The target is a MerR family transcriptional regulator from Bacilli, possibly a single domain of it.

Target sequence: MHILSSGEIAQLFQISKYKIRHYIDEGILVPKRNPENGYYYFEETDIYRLYQIILFRKIGFSIQEIKESLLGEKVTTILE

Starting antibody Fv, numbered sequentially along each chain: VH: EVQLQESGPSLVKPSQTLSLTCSVTGDLFSSILVSWIRKFPGNKLEYMGYIFGTGFTNYHPSLKSRISITRDTSKNQYYLQLNSVTTEDTATYYCASGGPVVWGAGTTVTVSS VL: DIVLTQSPATLSVTPGDSVSLSCRASQSVGSNLHWYQQKSHESPRLLIKYASMRASGIPSRFSGSGSGTDFTLSINSVETEDFGMYFCQQSYTLLATFGGGTKLEIK

Predicted complex (target, then binder):
């Protein structure tokens, strides 16, 4: 399976869908949306990104520190 | 803590399939992403490919035609198959857990007539 | 493909010397660059993760710096157990790549 729903990615990482939504709202996880139903879907690069985010959170990084260190603000720039 | 151990034959003949097993112990987060890496006799490392906990895989482009990485979730084991081997596939093979990258001890495979 | 170029290929030093090893990426990897030590007949040992963070149990004489394309591993006061191979690895892409390595050997 190449694409996951929010529920499926939450189950894979054993975290709540609420935490997935939090990372999306903070801009550190940027999944695509299905234009017909508005649901987020997660590709392999999004799964890898979430893996990296959780790892940084485990070692004590804040959301802002993750934006600066791991992502380099590149994802935010792309969304402009 | 995550620990990984590779097992399989140490000698494989050219044109045969190399089959290796990686046994993983530790928490589930550390096994969401498992990779296979090999080290050639010149100490050059090659990242062969990965498998996610979903079963999704991707492979180094040079290996795509002959590599397969699979998983048995009930045993927490990960498998490498490399078809049609040649002497150039002689290497030490490692499995590794995602992050931080934790490596198995490695298993040396010689491809020889 | 992101190519990692390590230099020099070999460093010959006396215990107690301080050294720096270079890793250059063909494109920016942000801070997604890791350093490993590999001694003969051993698995790679993670030294520095994410450019500058020492992995658990790594002595403070090891440090990492850099971001983007240019990265440095520094060893202050090399000890006899430090001789061996050193590799960098990028994790910016899903299919990671490795540098060619630097051999640290006794002079």
């Amino acid at each position: 399976m190449h694409i996951l729903s929010s529920g499926e990615i939450a189950q894979l990482f054993q975290i709540s869908k609420y935490k997935i939504r939090h990372y999306i709202d903070e801009g550190i996880l940027v999944p695509k949306r299905n234009p017909e139903n508005g649901y987020y879907y997660f590709e392999e690069t999004d799964i890898y990104r979430l893996y990296q985010i959780i790892l940084f959170r485990k070692i004590g990084f804040s959301i802002q520190e993750i934006k600066e260190s791991l992502l380099g603000e590149k994802v935010t720039t792309i969304l402009e | 803590e995550v620990q990984l151990q590779e097992s399989g034959p140490s000698l494989v003949k050219p044109s045969q399939t190399l089959s290796l097993t990686c046994s993983v112990t530790g928490d589930l987060f550390s096994s969401i992403l498992v990779s296979w890496i090999r080290k050639f006799p010149g100490n050059k490392l090659e990242y062969m490919g990965y498998i996610f906990g979903t079963g999704f895989t991707n492979y180094h482009p040079s290996l795509k035609s002959r590599i397969s990485i699979t998983r048995d979730t009930s045993k927490n084991q990960y498998y490498l198959q490399l078809n049609s081997v040649t002497t150039e596939d002689t290497a030490t093979y490692y499995c590794a857990s995602g992050g931080p990258v934790v490596w198995g001890a490695g298993t040396t495979v010689t491809v020889s007539s | 493909d992101i190519v990692l170029t390590q230099s020099p290929a070999t460093l010959s030093v006396t215990p107690g010397d301080s050294v720096s090893l270079s890793c250059r990426a063909s494109q920016s990897v942000g801070s997604n660059l890791h350093w490993y030590q590999q001694k003969s007949h051993e698995s790679p040992r993670l030294l520095i993760k994410y450019a500058s963070m020492r992995a658990s149990g790594i002595p403070s004489r090891f440090s990492g710096s850099g971001s983007g394309t240019d990265f440095t591993l520094s060893i202050n006061s090399v000890e006899t157990e430090d001789f061996g191979m050193y590799f960098c690895q990028q994790s910016y892409t899903l299919l990671a790549t490795f540098g060619g390595g630097t051999k640290l050997e006794i002079k």

Every structure and binding outcome here is a computer prediction, and none was measured in an experiment.

What does heavy F56W do in CDR-H2, where the starting phenylalanine rests against the target's His2 and Glu44? The predicted effect is positive. Tryptophan keeps both partners and also reaches Ile3, Leu4 and Ile47, so its larger ring probably covers a hydrophobic patch near the target's N-terminus more fully. This design becomes the parent, the running best on which the next replacement is made.

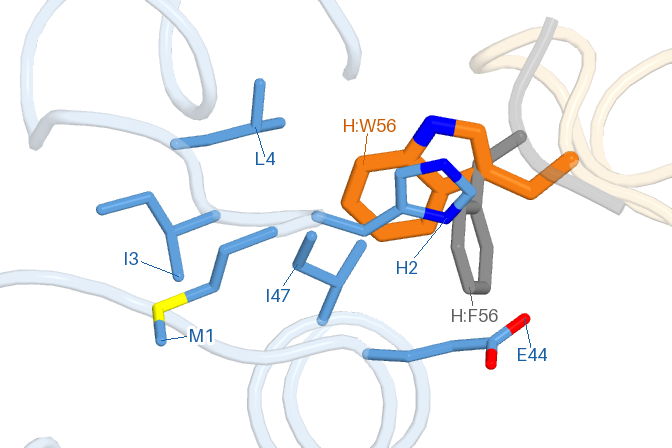
Heavy F56W, with the old side chain in gray, the new one in orange, and target residues including His2, Ile3, Leu4, Glu44 and Ile47 in blue. Each close-up shows one of several predicted models, with close polar atoms joined by dashes; the discussion ignores those that don't recur across predictions.

Light Asn32, in CDR-L1, forms a hydrogen bond with target Gln52, so how does N32Y fare? Predicted binding stays about the same. The tyrosine gives up the hydrogen bond and lies against Gln52 and Leu70, which may be a roughly even trade. The parent is unchanged.

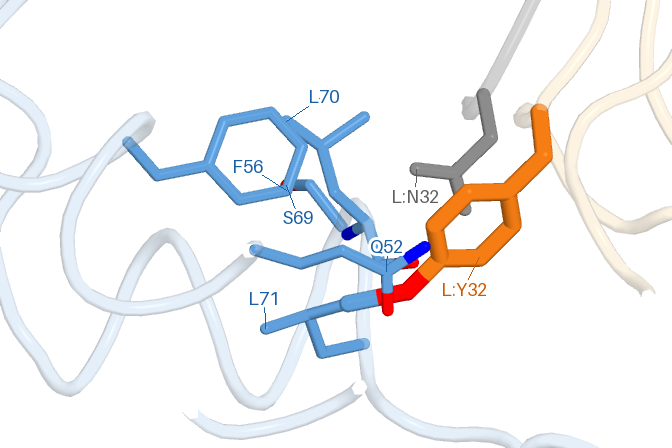
Light N32Y beside target Gln52, Phe56, Ser69, Leu70 and Leu71.

What happens with heavy I32P, which replaces a CDR-H1 isoleucine touching target Phe13 and Tyr51? The result is a predicted loss, and isoleucine stays. Proline keeps only Tyr51. Nearby, heavy Leu28 lets go of target Gln14, and heavy Phe29 of Phe13 and Ile54. Proline's constrained backbone may reshape the loop, at a cost that new contacts elsewhere with target Leu12 and Thr45 do not repay.

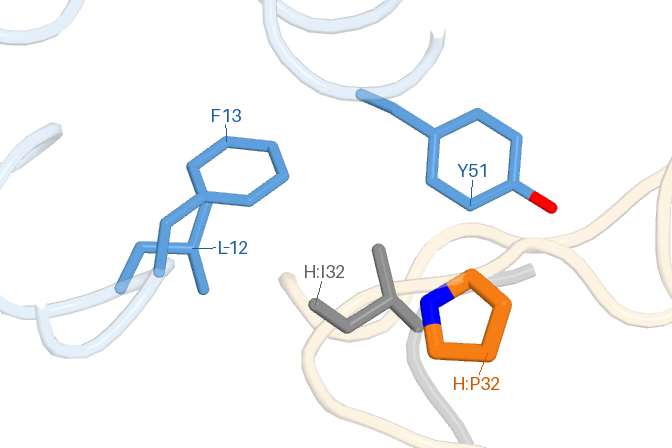
Heavy I32P beside target Leu12, Phe13 and Tyr51.

How does light N32L compare with the parent's asparagine and its hydrogen bond to target Gln52? It gives a predicted gain and is carried forward. Leucine settles among target Gln52, Phe56, Ser69 and Leu70, while neighboring light Ser31 forms a backbone-to-backbone hydrogen bond with Ser69. Since tyrosine made little difference here, this partly hydrophobic spot seems to suit a compact aliphatic side chain better than a large ring.

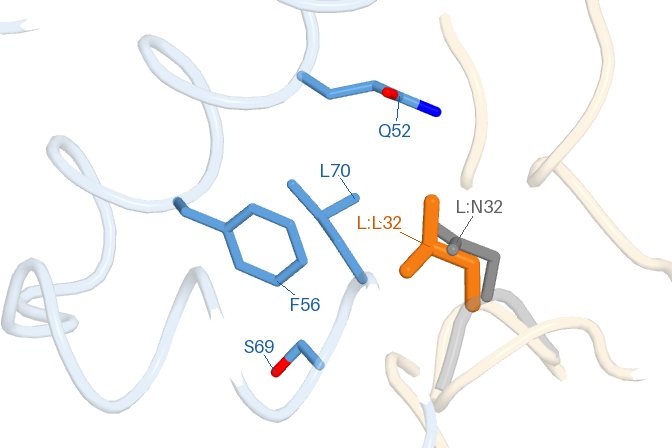
Light N32L among target Gln52, Phe56, Ser69 and Leu70.

Heavy Gly53 in CDR-H2 only grazes target Leu12, so what comes of giving it a side chain with G53Q? The predicted effect is neutral, and the parent keeps glycine. Glutamine does make fuller contact with Leu12, but a flexible, polar side chain probably earns little by leaning on a hydrophobic one.

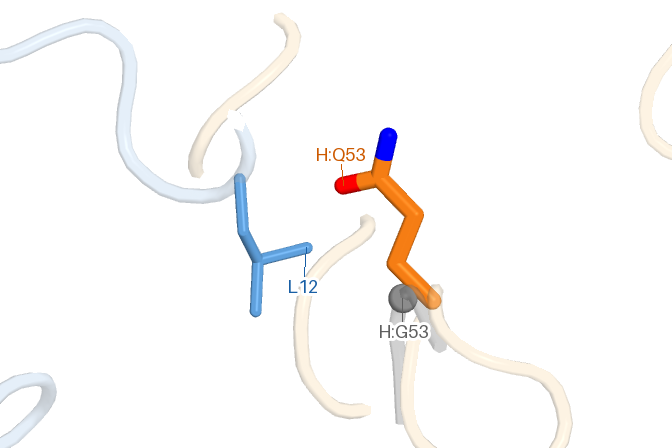
Heavy G53Q next to target Leu12.

What about heavy F52L, which removes a CDR-H2 ring lying against target Glu44, Ile47 and Tyr48? The predicted effect is positive, and this design becomes the parent. Leucine retains only Glu44. Heavy Phe29 also loses target Lys58, and light Leu32 loses Gln52 and Ser69. The contacts do not explain the gain, though the smaller side chain might relieve some crowding.

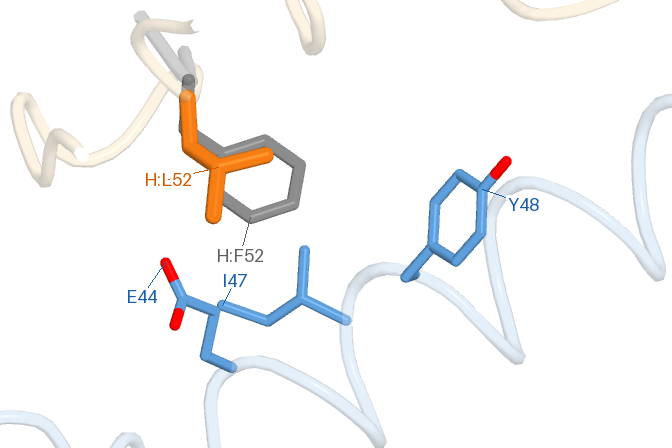
Heavy F52L beside target Glu44, Ile47 and Tyr48.

In CDR-L2, light Tyr50 sits against target Phe56 and Ile59, so what follows from Y50R? A large predicted loss follows, and the replacement is dropped. Arginine still touches Phe56 and forms a salt bridge with target Glu73, but the binder shifts. Light Leu32 leaves target Phe56 and Leu70 for Glu73, and light Ser91 loses its backbone hydrogen bond to target Tyr48. A charge probably suits this hydrophobic patch poorly, and the salt bridge does not appear to make up for the disturbed fit.

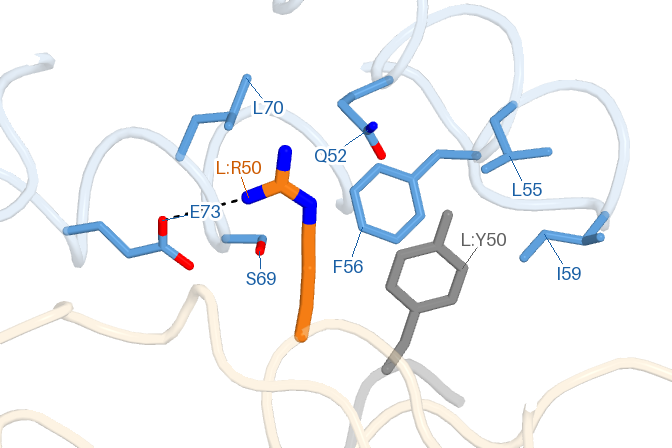
Light Y50R with target residues including Phe56, Ile59, Leu70 and Glu73.

How does the design respond to light L94R, at a CDR-L3 leucine that touches target Glu44 and Tyr48? The predicted effect is strongly negative, so leucine remains. Arginine keeps both partners, adds Thr45 and forms a salt bridge with Glu44, none of which accounts for the loss. One possibility is that confining a long, charged side chain and stripping away its water costs more than the pairing returns.

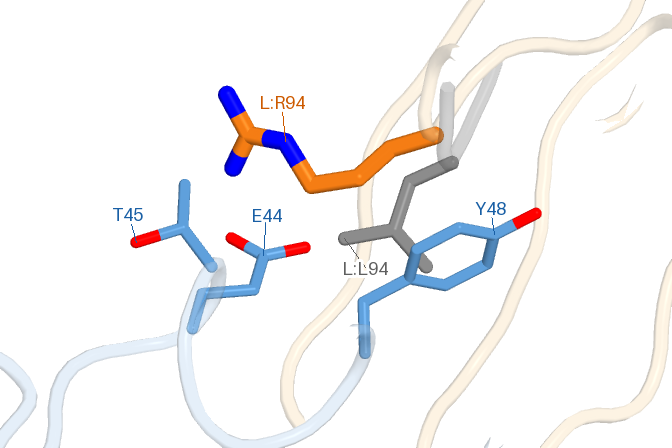
Light L94R beside target Glu44, Thr45 and Tyr48.

Heavy Trp56 spans target His2, Ile3, Leu4, Glu44 and Ile47, so what does W56L change? It brings a predicted loss, and tryptophan is retained. Leucine reaches only Glu44. Hydrophobic character alone seems insufficient at this position, where the side chain apparently needs breadth to cover the target's N-terminal residues.

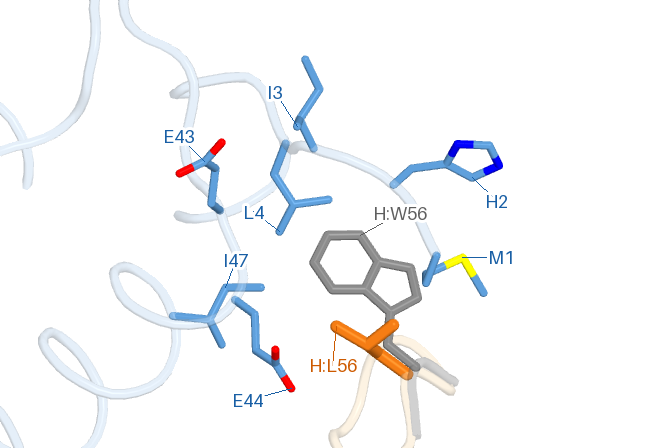
Heavy W56L with target residues including His2, Ile3, Leu4, Glu44 and Ile47.

What is the effect of heavy F29L, in a CDR-H1 position that contacts target Phe13, Tyr51, Ile54 and Leu55? Predicted binding hardly moves, and the parent stands. Leucine holds on to Tyr51 and Ile54. Meanwhile heavy Asp27 forms a salt bridge with target Lys58, heavy Leu28 picks up Phe13, and heavy Ile32 meets Leu12. The rest of the loop may be compensating for the missing ring.

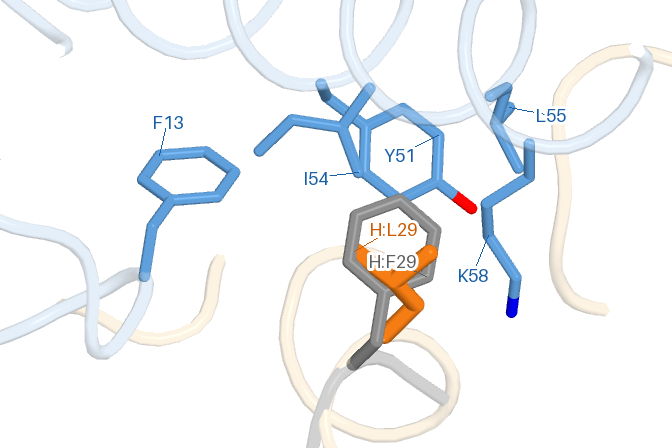
Heavy F29L among target Phe13, Tyr51, Ile54, Leu55 and Lys58.

Light Gly30 in CDR-L1 just brushes target Ser69, so what does the added methyl group of G30A do? There is no clear predicted gain or loss, and glycine stays. Alanine makes only glancing contact with Ser69, Leu70 and Leu71, probably burying too little surface to matter. Elsewhere, heavy Gly98 loses its backbone hydrogen bond to target Tyr51.

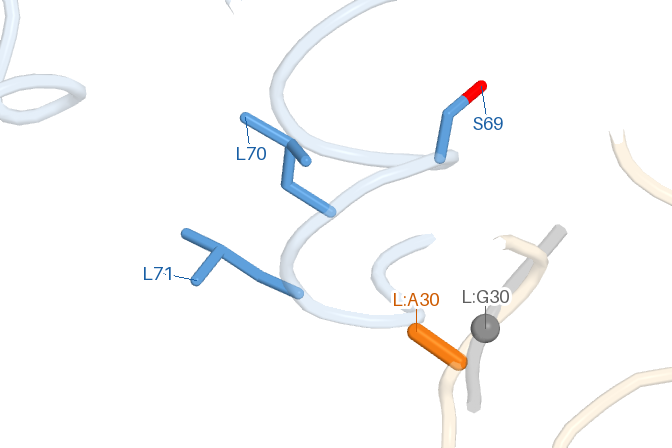
Light G30A near target Ser69, Leu70 and Leu71.

What comes of light S28Q, which lengthens a CDR-L1 side chain that has no consistent contact with the target? The predicted effect is neutral, and the replacement is not kept. Glutamine only skims target Leu70, Leu71 and Gly72, suggesting that it remains mostly in solvent at the rim of the interface.

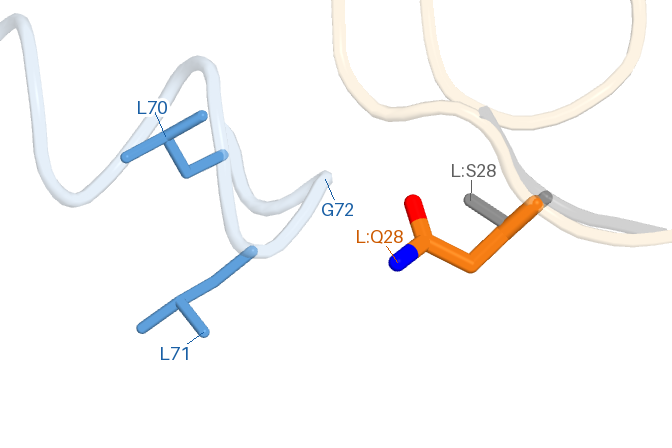
Light S28Q near target Leu70, Leu71 and Gly72.

Heavy Leu33 in CDR-H1 nestles against target Tyr48 and Tyr51, so how does L33W turn out? The predicted loss is large, and the parent keeps leucine. This binder cannot be placed on the target with confidence, so no new contacts can be described. Tryptophan may simply be too bulky for the space beside the tyrosines.

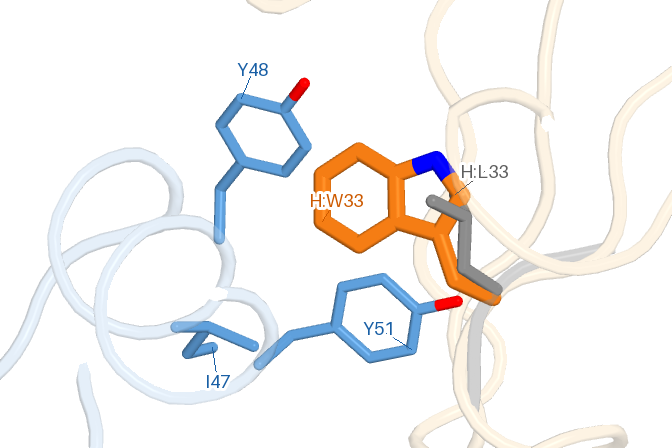
Heavy L33W with target Ile47, Tyr48 and Tyr51.

What if heavy L33D instead puts an acidic group where that leucine meets target Tyr48 and Tyr51? The predicted effect is again strongly negative, and the design is set aside. Aspartate forms hydrogen bonds with Tyr48 and Gln52, but with the binder sitting differently on the target. Together with the tryptophan result, this suggests a site that needs both moderate size and a nonpolar surface.

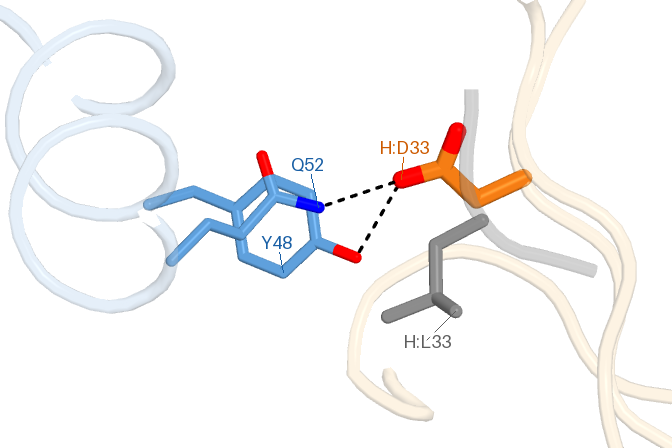
Heavy L33D beside target Tyr48 and Gln52, with the old binder laid onto the new pose.

Over in CDR-H3, where heavy Ser97 lies at the edge of contact with target Tyr51, what does S97H do? The prediction is essentially unchanged, and so serine stays. Histidine has the same faint contact with Tyr51, so its extra bulk probably goes somewhere other than against the target.

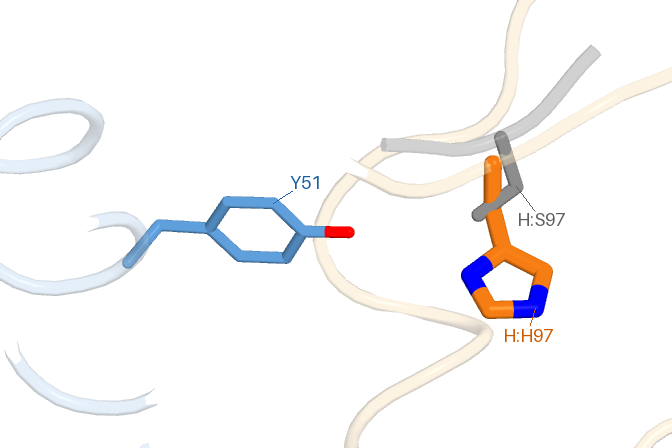
Heavy S97H near target Tyr51.

How does heavy W56S fare, putting a small polar side chain where tryptophan covers target His2, Ile3, Leu4, Glu44 and Ile47? Its predicted effect is negative, and the parent is retained. Serine touches His2 and Glu44 and forms a hydrogen bond with the latter, but loses Ile3, Leu4 and Ile47. Leucine and the original phenylalanine also missed those residues, which supports hydrophobic coverage as the source of tryptophan's advantage.

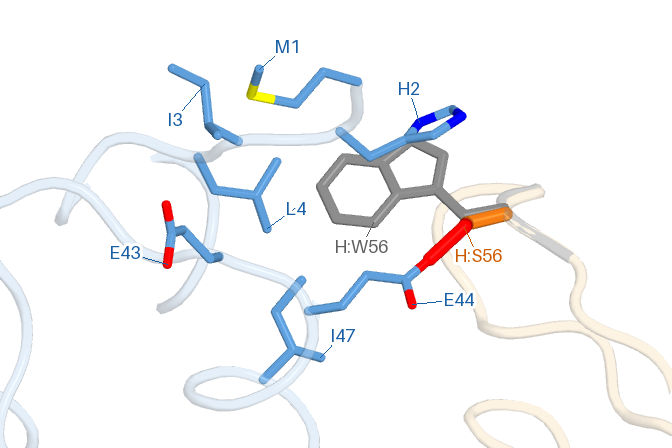
Heavy W56S with target residues including His2, Ile3, Leu4, Glu44 and Ile47.

What happens when light L94Y puts a ring in place of the leucine against target Glu44 and Tyr48? A large predicted loss results, and leucine stays. Tyrosine contacts Thr45 and Tyr48, and both it and heavy Leu52 are out of touch with Glu44. Light Tyr92 and Thr93 gain backbone hydrogen bonds to target Gln52 and Tyr48, respectively, without rescuing the design. Arginine kept Glu44 and also fared badly, so the likelier shared problem is a side chain larger and more polar than leucine.

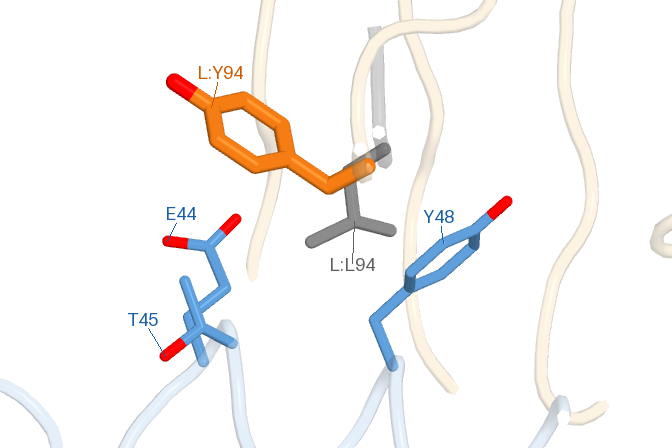
Light L94Y beside target Glu44, Thr45 and Tyr48.

What does heavy F29V do, shortening the side chain that lies across target Phe13, Tyr51, Ile54 and Leu55? Predicted binding is about level with the parent, which keeps phenylalanine. Valine touches only Tyr51, but heavy Asp27 again pairs with target Lys58, and heavy Leu28 again takes over Phe13. As with leucine, the loop seems able to redistribute its contacts around a smaller hydrophobic residue.

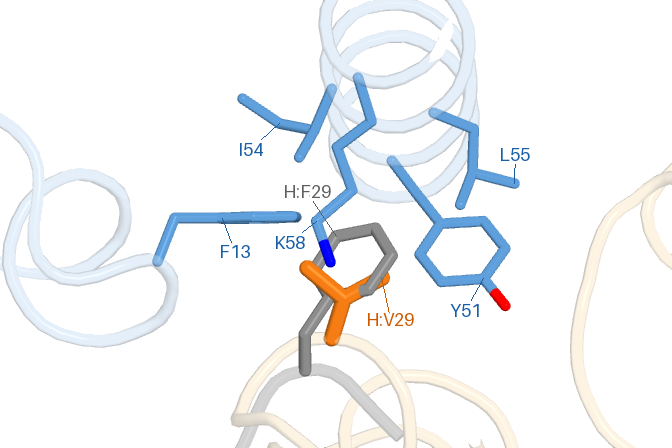
Heavy F29V among target Phe13, Tyr51, Ile54, Leu55 and Lys58.

The best design overall carries heavy F52L, heavy F56W and light N32L. It shows a large predicted gain over the start, and its interface is modelled with confidence.

Its sequence: VH: EVQLQESGPSLVKPSQTLSLTCSVTGDLFSSILVSWIRKFPGNKLEYMGYILGTGWTNYHPSLKSRISITRDTSKNQYYLQLNSVTTEDTATYYCASGGPVVWGAGTTVTVSS VL: DIVLTQSPATLSVTPGDSVSLSCRASQSVGSLLHWYQQKSHESPRLLIKYASMRASGIPSRFSGSGSGTDFTLSINSVETEDFGMYFCQQSYTLLATFGGGTKLEIK

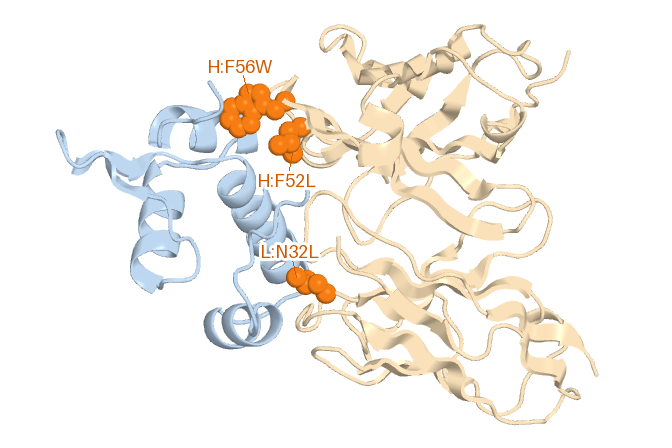
The whole final complex, with the target in pale blue, the binder in pale orange and the side chains that differ from the start as orange spheres.

Against this target, the predictions favor hydrophobic side chains sized to their sites. Heavy position 56 does best with a broad tryptophan ring that reaches target Ile3, Leu4 and Ile47. Leucine is preferred at heavy 52 beside target Glu44, at heavy 33 against Tyr48 and Tyr51, at light 32 against Phe56 and Leu70, and at light 94 against Glu44 and Tyr48. The predictions also favor keeping heavy Ile32 on target Phe13 and Tyr51, and light Tyr50 on target Phe56 and Ile59.

Modelled hydrogen bonds accompany these contacts, linking heavy Tyr50 to target Glu44, heavy Gly98 to Tyr51, light Ser31 to Ser69, and light Ser91 to Tyr48 and Gln52, though none of these binder residues was replaced. Heavy position 29 tolerates smaller hydrophobic residues despite its broad contact, and the larger side chains tried at heavy 53 and 97 and light 28 and 30 make little predicted difference.

The changes to avoid, on these predictions, are proline at heavy 32, a smaller side chain at heavy 56, bulky or charged residues at heavy 33 and light 94, and arginine at light 50. Where a well-fitted hydrophobic or aromatic side chain is exchanged for one that makes a salt bridge or hydrogen bond, predicted binding to this target falls.